# A minibinder against a DUF2203 family protein

The starting design was an 84-residue minibinder that laid a strand, a helix and its C-terminal tail against a DUF2203 family protein from Pseudomonadota.

Target sequence: MNHAHPYWPKLEAALSDTSGIIVPQGEDEGAYFERLRSSIREHATGAEMVSATVAAPGFAHRELGSRISGWLLARSEGYWLVYEPDEDLYYCFWGADADSLGAHGVCGNPLYCWWD

Starting binder sequence: GYKLIENYTLDKEKGTTGDFEFDPEKNEYKLTVYSKNGKILLILYAPNPPEKLALQIFVQVYHDYKEKGLLNGEEVDVEDVVLQ

Computed backbone of the complex, before any changes:
Amino acid sequence: MNHAHPYWPKLEAALSDTSGIIVPQGEDEGAYFERLRSSIREHATGAEMVSATVAAPGFAHRELGSRISGWLLARSEGYWLVYEPDEDLYYCFWGADADSLGAHGVCGNPLYCWWD
Amino acid sequence: GYKLIENYTLDKEKGTTGDFEFDPEKNEYKLTVYSKNGKILLILYAPNPPEKLALQIFVQVYHDYKEKGLLNGEEVDVEDVVLQ
């Protein structure tokens, strides 16, 4: 468990939220959700503040070209799971490195923002 | 032509599904959203994003349209969408 990350306990509680999660046809839902949870835990990071530029289609609560900052929780390839405490929202940021991240309209609970 | 990548359940209670497709000639992703009765509720297009990002964007736009009552069979390019 990532006990050093200040928001990891918050994330672990939020991993029980399966609302709105899109499941491939024919998948066992419970097994799919557990696979997503395991993937997030396997890709856990240390605490790091990261920022992304909002790109189309954007978010209702943010203007295009604006910046979102939050705490990195997990990272796999070009996908960055980020938590914004002030909004109590998780995001999927996209990019190769921290200096060039985009935020393209994916936000919600952490399972919604992750990919296996 | 478009080739199926995966079919998703988008709303289990209503039986709403989505076909996620890619056309290699157009280099374009497509999500077609269906009611349980096969009626098209929304068609989304995304030229040139990475596959996983395209799907995540499609899902977000679908939820926005569903919440706003806009599942009326429209065809929408996600580059033209600005979530409000």

The binder's first strand ran along target loop residues Ile22 to Gln25, pairing with them through backbone hydrogen bonds. Its helix covered a largely aromatic target surface that included Tyr79, Trp94, His104, Tyr112 and Trp115, and its tail met the target loop around Pro57.

All structures and outcomes described here are a model's predictions, plausible but untested by experiment. In each round, a script made mutations in the parent sequence, meaning the best binder up to that point.

## The first strand and the nearby helix

Round 1 combined Leu10→Val and Gln56→Lys. The leucine had rested on target Ile22, and the glutamine on target Val106 and Trp115. The pair was predicted to be harmless but no improvement, so it was not kept. Val10 made no lasting contact, while Lys56 added hydrogen bonds to target Tyr112 as binder Val59 and Gln60 gave up contacts there. Gains and losses may have cancelled.

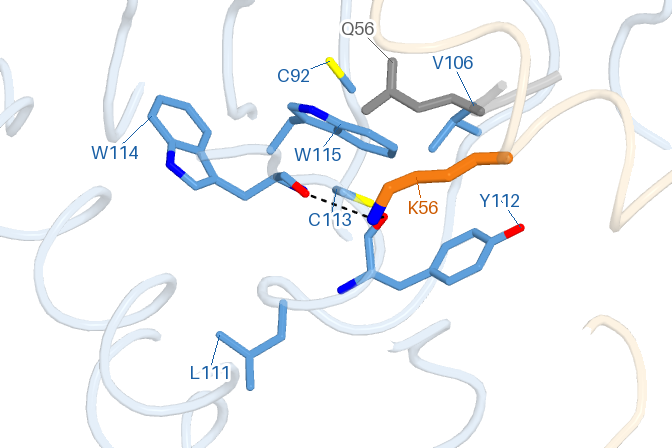
Gln56→Lys near target Val106, Tyr112 and Trp115, with the old side chain gray, the new one orange and target residues blue. Each close-up shows one of several predicted models, with close polar atoms joined by dashes; the text follows the consensus of the predictions, so the two can differ.

Round 2 made Leu10→Phe, again replacing the leucine on target Ile22. Predicted binding was much stronger, and this became the parent sequence. Phe10 lay on the same isoleucine. Elsewhere, binder His63 settled against target Gly20 and hydrogen-bonded to its backbone, while binder Val61 eased away from target Pro57. The longer nonpolar side chain probably covered the isoleucine more fully and may have adjusted how the helix sat.

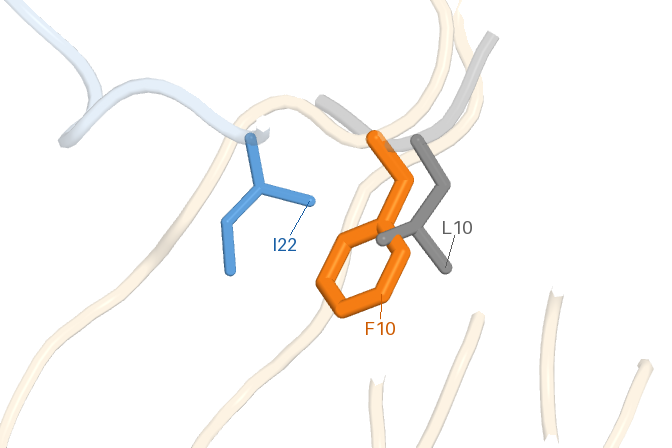
Leu10→Phe beside target Ile22.

Round 3 paired Asn7→Tyr with Lys12→Arg. The asparagine had shared a backbone hydrogen bond with target Gln25, and the lysine had only grazed target Glu29. The design was predicted to bind far worse and was dropped. Tyr7 preserved the backbone pairing and Arg12 formed a salt bridge with the glutamate, but binder His63 left target Gly20, and binder Gln56 lost a hydrogen bond to target Cys113. Those losses may have outweighed both the salt bridge and new bonds made by binder Gln60.

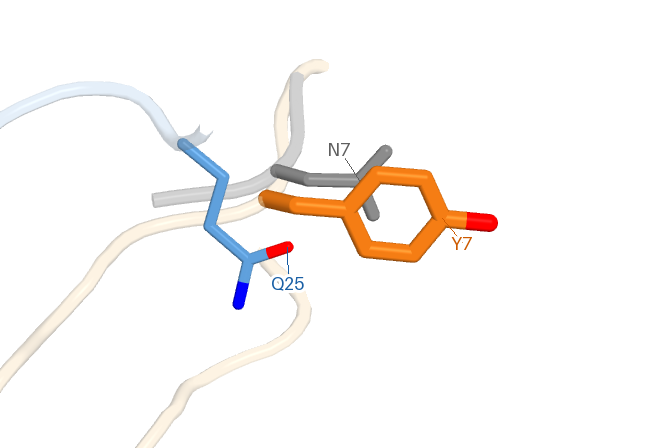
Asn7→Tyr beside target Gln25.

## The helix beside target Trp115

Round 4 introduced Lys52→Gly and Leu55→Lys. Both original residues had leaned on target Trp115, with the lysine also meeting target Tyr79 and the leucine target Ile22. Together the mutations were predicted to be very harmful, and neither was retained. Gly52 hardly reached the rings, while Lys55 kept the tryptophan, lost the isoleucine and hydrogen-bonded to target Tyr32. Reduced nonpolar packing was a likely cause, perhaps compounded by glycine's tendency to loosen helices.

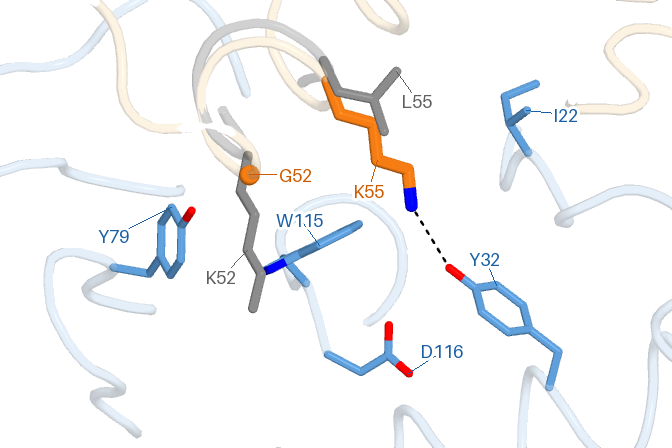
Lys52→Gly and Leu55→Lys among target Ile22, Tyr32, Tyr79 and Trp115.

In round 5, Glu6→Phe accompanied Gln56→Val. The glutamate had lain against target Pro24, while the glutamine had touched target Cys92 and Val106 and bonded to the backbone of target Cys113. Predicted binding was far weaker, and the parent sequence stood. The binder could not be placed reliably on the target, so there were no trustworthy contacts to explain the result.

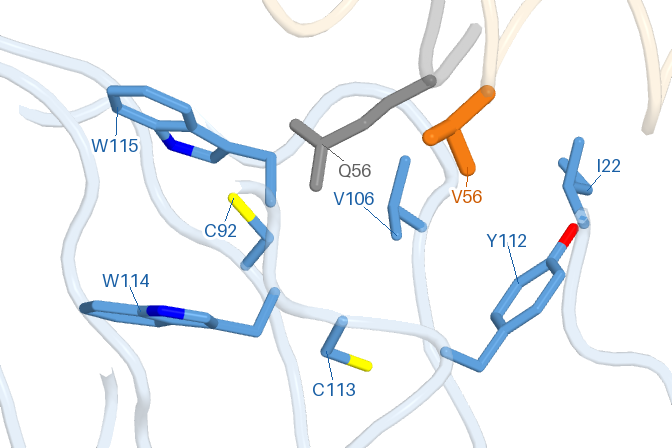
Gln56→Val among target Cys92, Val106, Cys113 and Trp115.

## Along the target from Ile22 to Glu29

Round 6 tested Thr17→Ile in the binder's second strand, where threonine had just brushed target Gln25. The variant was predicted to bind much worse and was set aside. Ile17 pressed on the glutamine, and binder His63 no longer packed against target Gly20. A larger hydrocarbon may have been a poor neighbour for the polar amide, though the contacts hardly accounted for so large an effect.

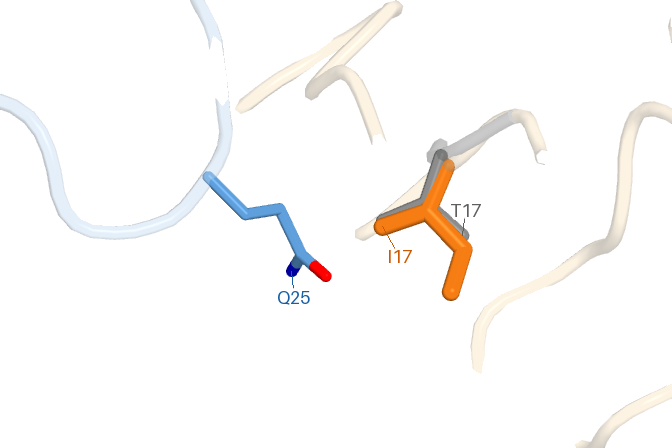
Thr17→Ile beside target Gln25.

Round 7 made Tyr8→Met, replacing a residue that spanned target Ile22, Val23 and Pro24. This was predicted to be very harmful, so the tyrosine stayed. Met8 no longer reached the valine, and binder Leu55 lost touch with target Ile22. Aromatic rings stack well on proline, and a flexible chain probably could not cover this stretch as a broad ring did.

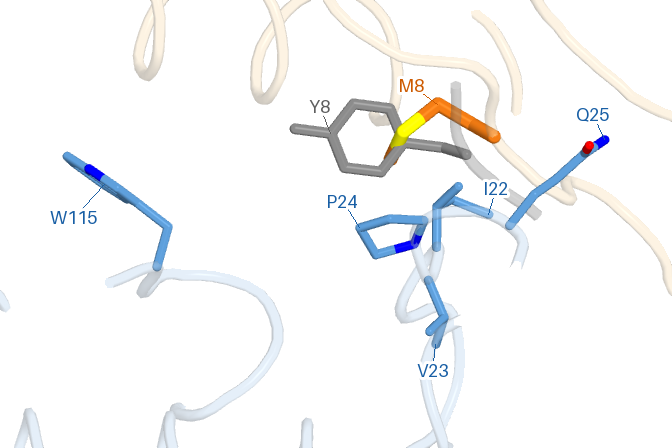
Tyr8→Met against target Ile22, Val23 and Pro24.

Round 8 tried Lys12→Tyr, at the lysine that skimmed target Glu29. Predicted binding was weaker, and the mutation was discarded. Tyr12 made equally faint contact, so the cost may have come from removing a positive charge near the carboxylate.

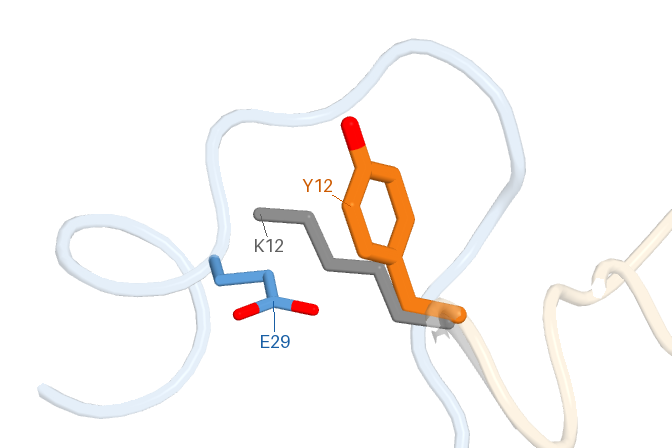
Lys12→Tyr near target Glu29.

## The length of the helix

Round 9 applied Gln56→Lys alone, replacing the amide that sat by target Cys92 and Val106 and bonded to target Cys113. The design was predicted to bind worse and was not kept. Lys56 lay along target Val106, Trp114 and Trp115, bonding instead to the backbones of target Tyr112 and Trp114. These bonds may not have repaid the cost of partly burying a charge. The neutral result in round 1 had come with valine at binder position 10, so context probably mattered.

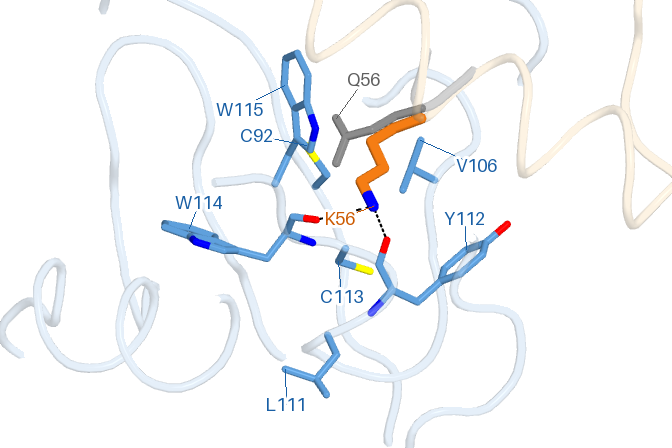
Gln56→Lys among target Val106, Tyr112, Cys113 and Trp114.

Round 10 made Lys52→Ile. The lysine had stretched across target Tyr79 and Trp115, with its backbone hydrogen-bonded to the tyrosine. Predicted binding was far weaker, leaving the parent sequence in place. Ile52 still touched both rings, but neither its backbone nor that of binder Leu53 bonded to the tyrosine. Lysine's slender chain and terminal charge can both favor aromatic faces, and a short, branched substitute may have fitted them less well.

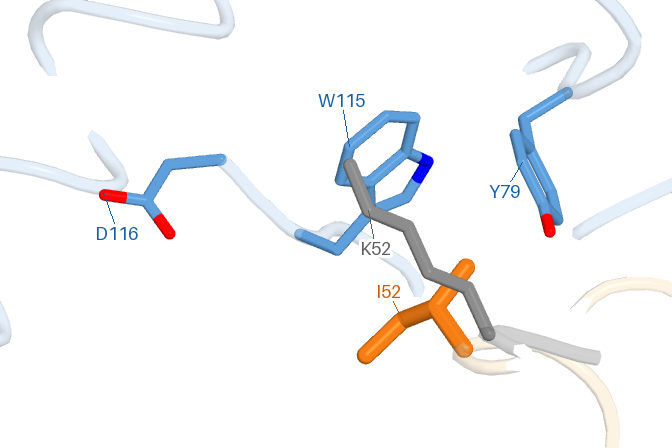
Lys52→Ile near target Tyr79, Trp115 and Asp116.

Round 11 joined Val61→Met to His63→Phe. The valine had been at the fringe of target Pro57, while the histidine had touched target Gly20 and Tyr112 and bonded to the glycine's backbone. The combination was predicted to be very harmful and was dropped. Met61 found no consistent partner, and Phe63 traded the tyrosine for target Ile22. Binder Leu53 and Leu55 also lost some packing. Phenylalanine's inability to make histidine's hydrogen bond plausibly contributed, although neither mutation was tested alone.

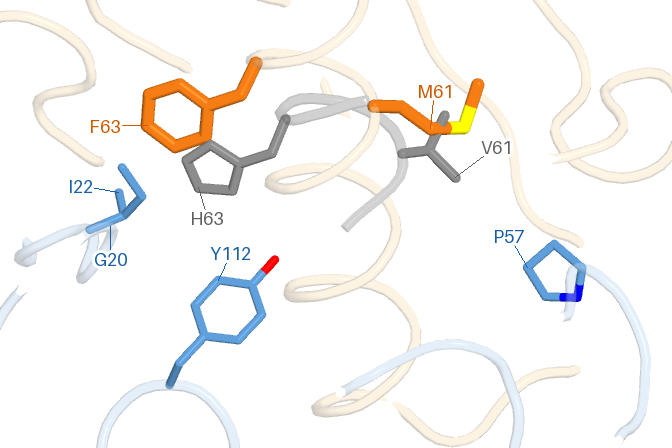
His63→Phe and Val61→Met with target Gly20, Ile22, Pro57 and Tyr112.

## The tail and the edges of the interface

Round 12 tested Leu83→Ser. The leucine had covered target Pro57, Gly58 and Phe59 and shared a backbone hydrogen bond with the proline. Predicted binding was essentially unchanged, so the parent sequence remained. Ser83 still touched the phenylalanine and bonded to the backbones of the proline and glycine. Polar bonds apparently made up for the lost packing.

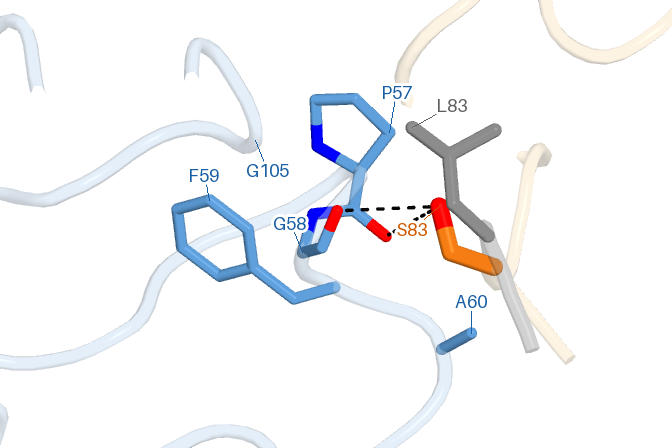
Leu83→Ser against target Pro57, Gly58 and Phe59.

Round 13 combined Thr9→Val with Pro47→Lys. The threonine had paired its backbone with target Val23, whereas the proline had no regular partner on the target. The design was predicted to bind better, and both mutations were carried forward. Val9 kept the pairing and added packing against target Gln25, while Lys47 stayed off the interface. Binder Lys52 reached target Trp94, and binder Leu53 lost its bond to target Tyr79, which suggested that this bond was dispensable. Valine's preference for strands may have helped, but its share could not be separated from the new lysine's.

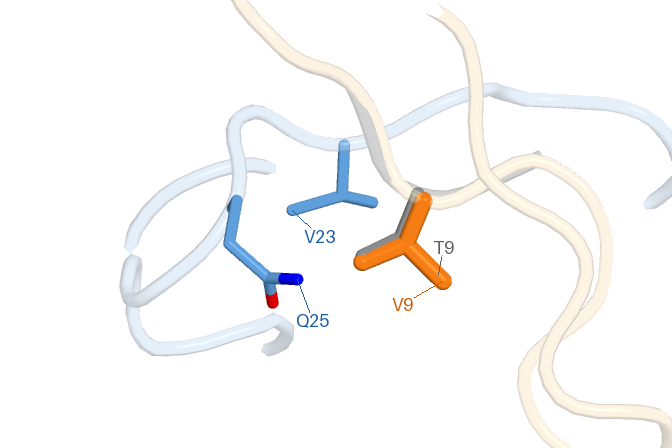
Thr9→Val beside target Val23 and Gln25.

Round 14 made Ser35→Asp in a binder loop, at a position without sustained target contact. The mutation was predicted to be harmless, but brought no gain and was not adopted. Asp35 likewise stayed clear of the target, and a hydrogen bond gained between binder Asn7 and target Gln25 made no evident difference.

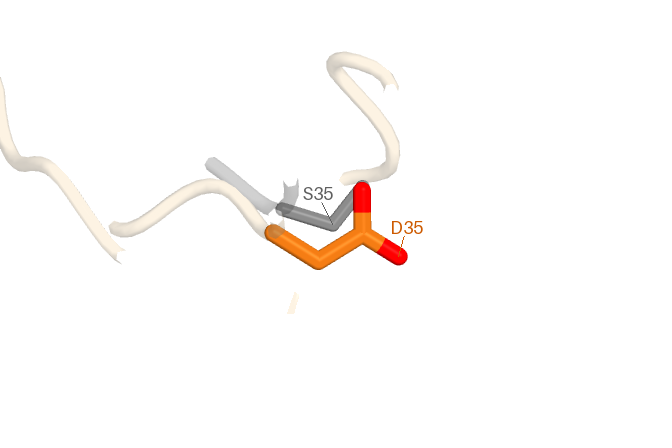
Ser35→Asp, with no target residue near enough to be drawn.

## Around target Trp94, His104 and Pro57

Round 15 brought together Leu53→Val and Gln60→Met. The leucine had nestled against target Trp94 and His104, and the glutamine had touched target Gly105 and hydrogen-bonded to target Tyr112. Predicted binding was much weaker, and both were discarded. Val53 touched target Tyr79 in place of the original rings, and Met60 bonded to target Tyr112 only through its own backbone. Binder His63 also lost its packing. Shortening one side chain and removing the other's amide probably unsettled the helix.

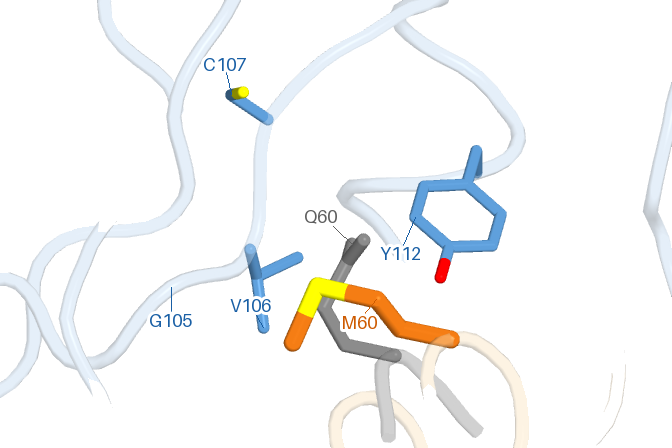
Gln60→Met among target Gly105, Val106, Cys107 and Tyr112.

Round 16 tried Val81→Ile, where the valine had rested on target Pro57. The variant was predicted to bind about equally well, and the parent sequence was retained. Ile81 met the same proline, suggesting that the extra carbon was accommodated but had little more to cover.

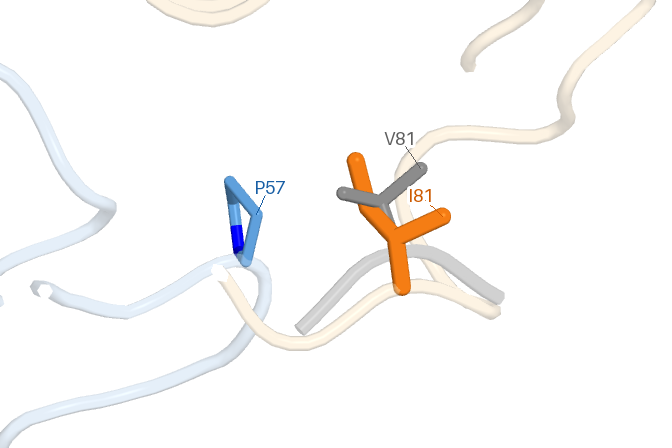
Val81→Ile beside target Pro57.

Round 17 paired Phe10→Tyr with Leu53→Met. The phenylalanine had lain on target Ile22, and the leucine on target Trp94 and His104. The pair was predicted to be very harmful and was not kept. Both new residues held those contacts, and Met53 added target Tyr79. However, binder Tyr8 slipped off target Val23, and binder His63 lost its bond to target Gly20. Either the added hydroxyl or the longer methionine could have shifted the fit.

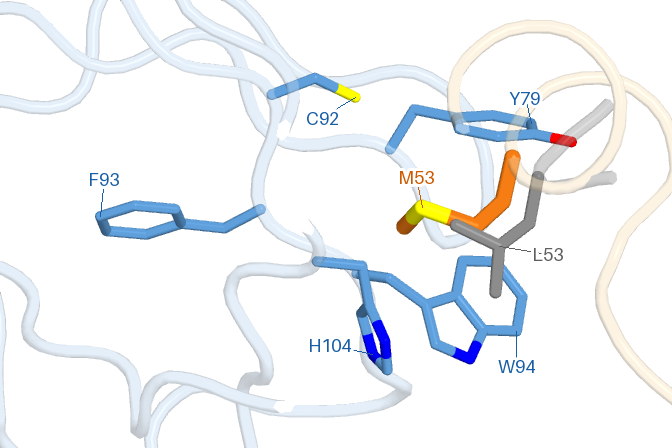
Leu53→Met among target Tyr79, Trp94 and His104.

## The helix surroundings and the first strand

Round 18 made Pro49→Lys, in the loop before the binder's helix, and Phe58→Met, within the helix. Neither original residue had maintained contact with the target. The mutations were predicted to be helpful together, and both entered the parent sequence. The replacements did not engage the target either, and binder Lys52 drew away from target Trp94. The contacts left the gain unexplained, though an effect on the binder's own fold was possible.

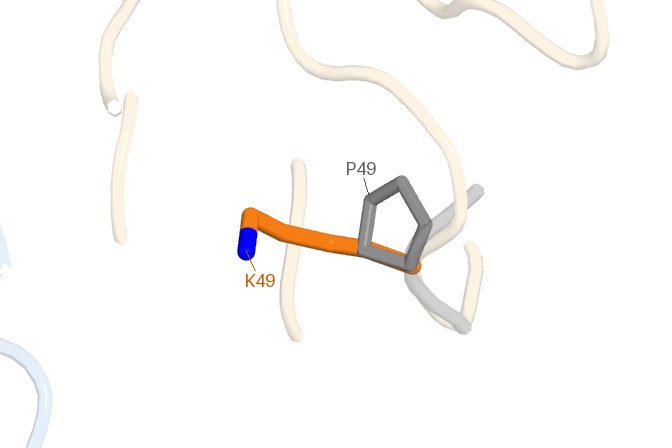
Pro49→Lys, with no target residue near enough to be drawn.

Round 19 tested Phe10→Met, replacing the ring on target Ile22. Predicted binding held steady, and phenylalanine was retained. Met10 covered the same isoleucine, while binder Lys12 formed a salt bridge with target Glu29. Nonpolar reach therefore seemed to matter more at this position than aromaticity.

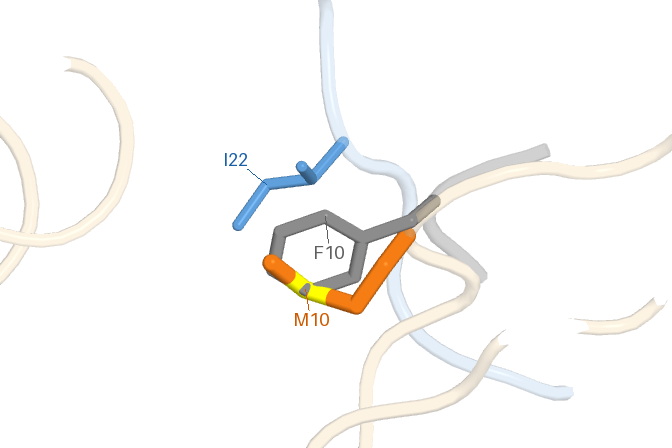
Phe10→Met beside target Ile22.

## The interface as a whole

The best design came from round 18 and carried Thr9→Val, Leu10→Phe, Pro47→Lys, Pro49→Lys and Phe58→Met. It was predicted to bind far better than the starting design, and its interface was modelled with confidence.

Final binder sequence: GYKLIENYVFDKEKGTTGDFEFDPEKNEYKLTVYSKNGKILLILYAKNKPEKLALQIMVQVYHDYKEKGLLNGEEVDVEDVVLQ

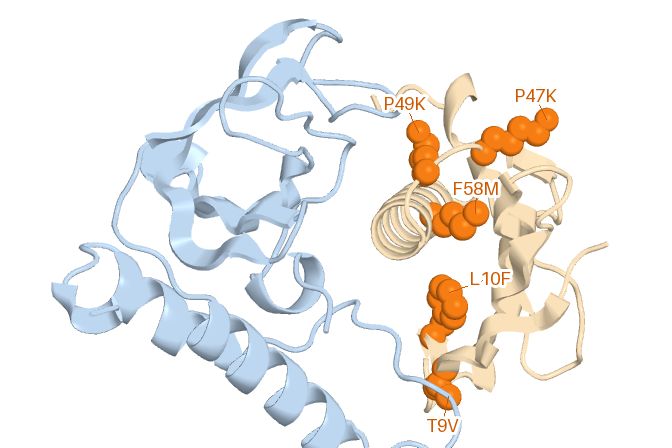
The final complex, with the target pale blue, the binder pale orange and side chains that differ from the start as orange spheres.

Along target Ile22 to Gln25, the predictions favored a strand paired through the backbones of binder positions 7 and 9, with a broad tyrosine ring at 8 and a long nonpolar side chain, phenylalanine or methionine, at 10. The tail near target Pro57 was more tolerant, accepting isoleucine at binder position 81 and serine at 83.

On the binder's helix, the predictions favored the long chain of Lys52 and the nonpolar Leu53 and Leu55 against the target's aromatic rings. They also favored keeping binder Gln56 neutral, and retaining the hydrogen-bonding side chains of binder Gln60 and His63 for target Tyr112 and Gly20, respectively. The evidence for binder positions 53, 55, 60 and 63 came only from paired mutations.

The single changes that the predictions argued against were removing the ring at binder position 8, putting isoleucine at 17 or 52 and, less severely, putting tyrosine at 12 or lysine at 56. Several large predicted losses also coincided with a loosening of binder His63 from target Gly20, so the favored designs were those that kept the strand and helix seated together.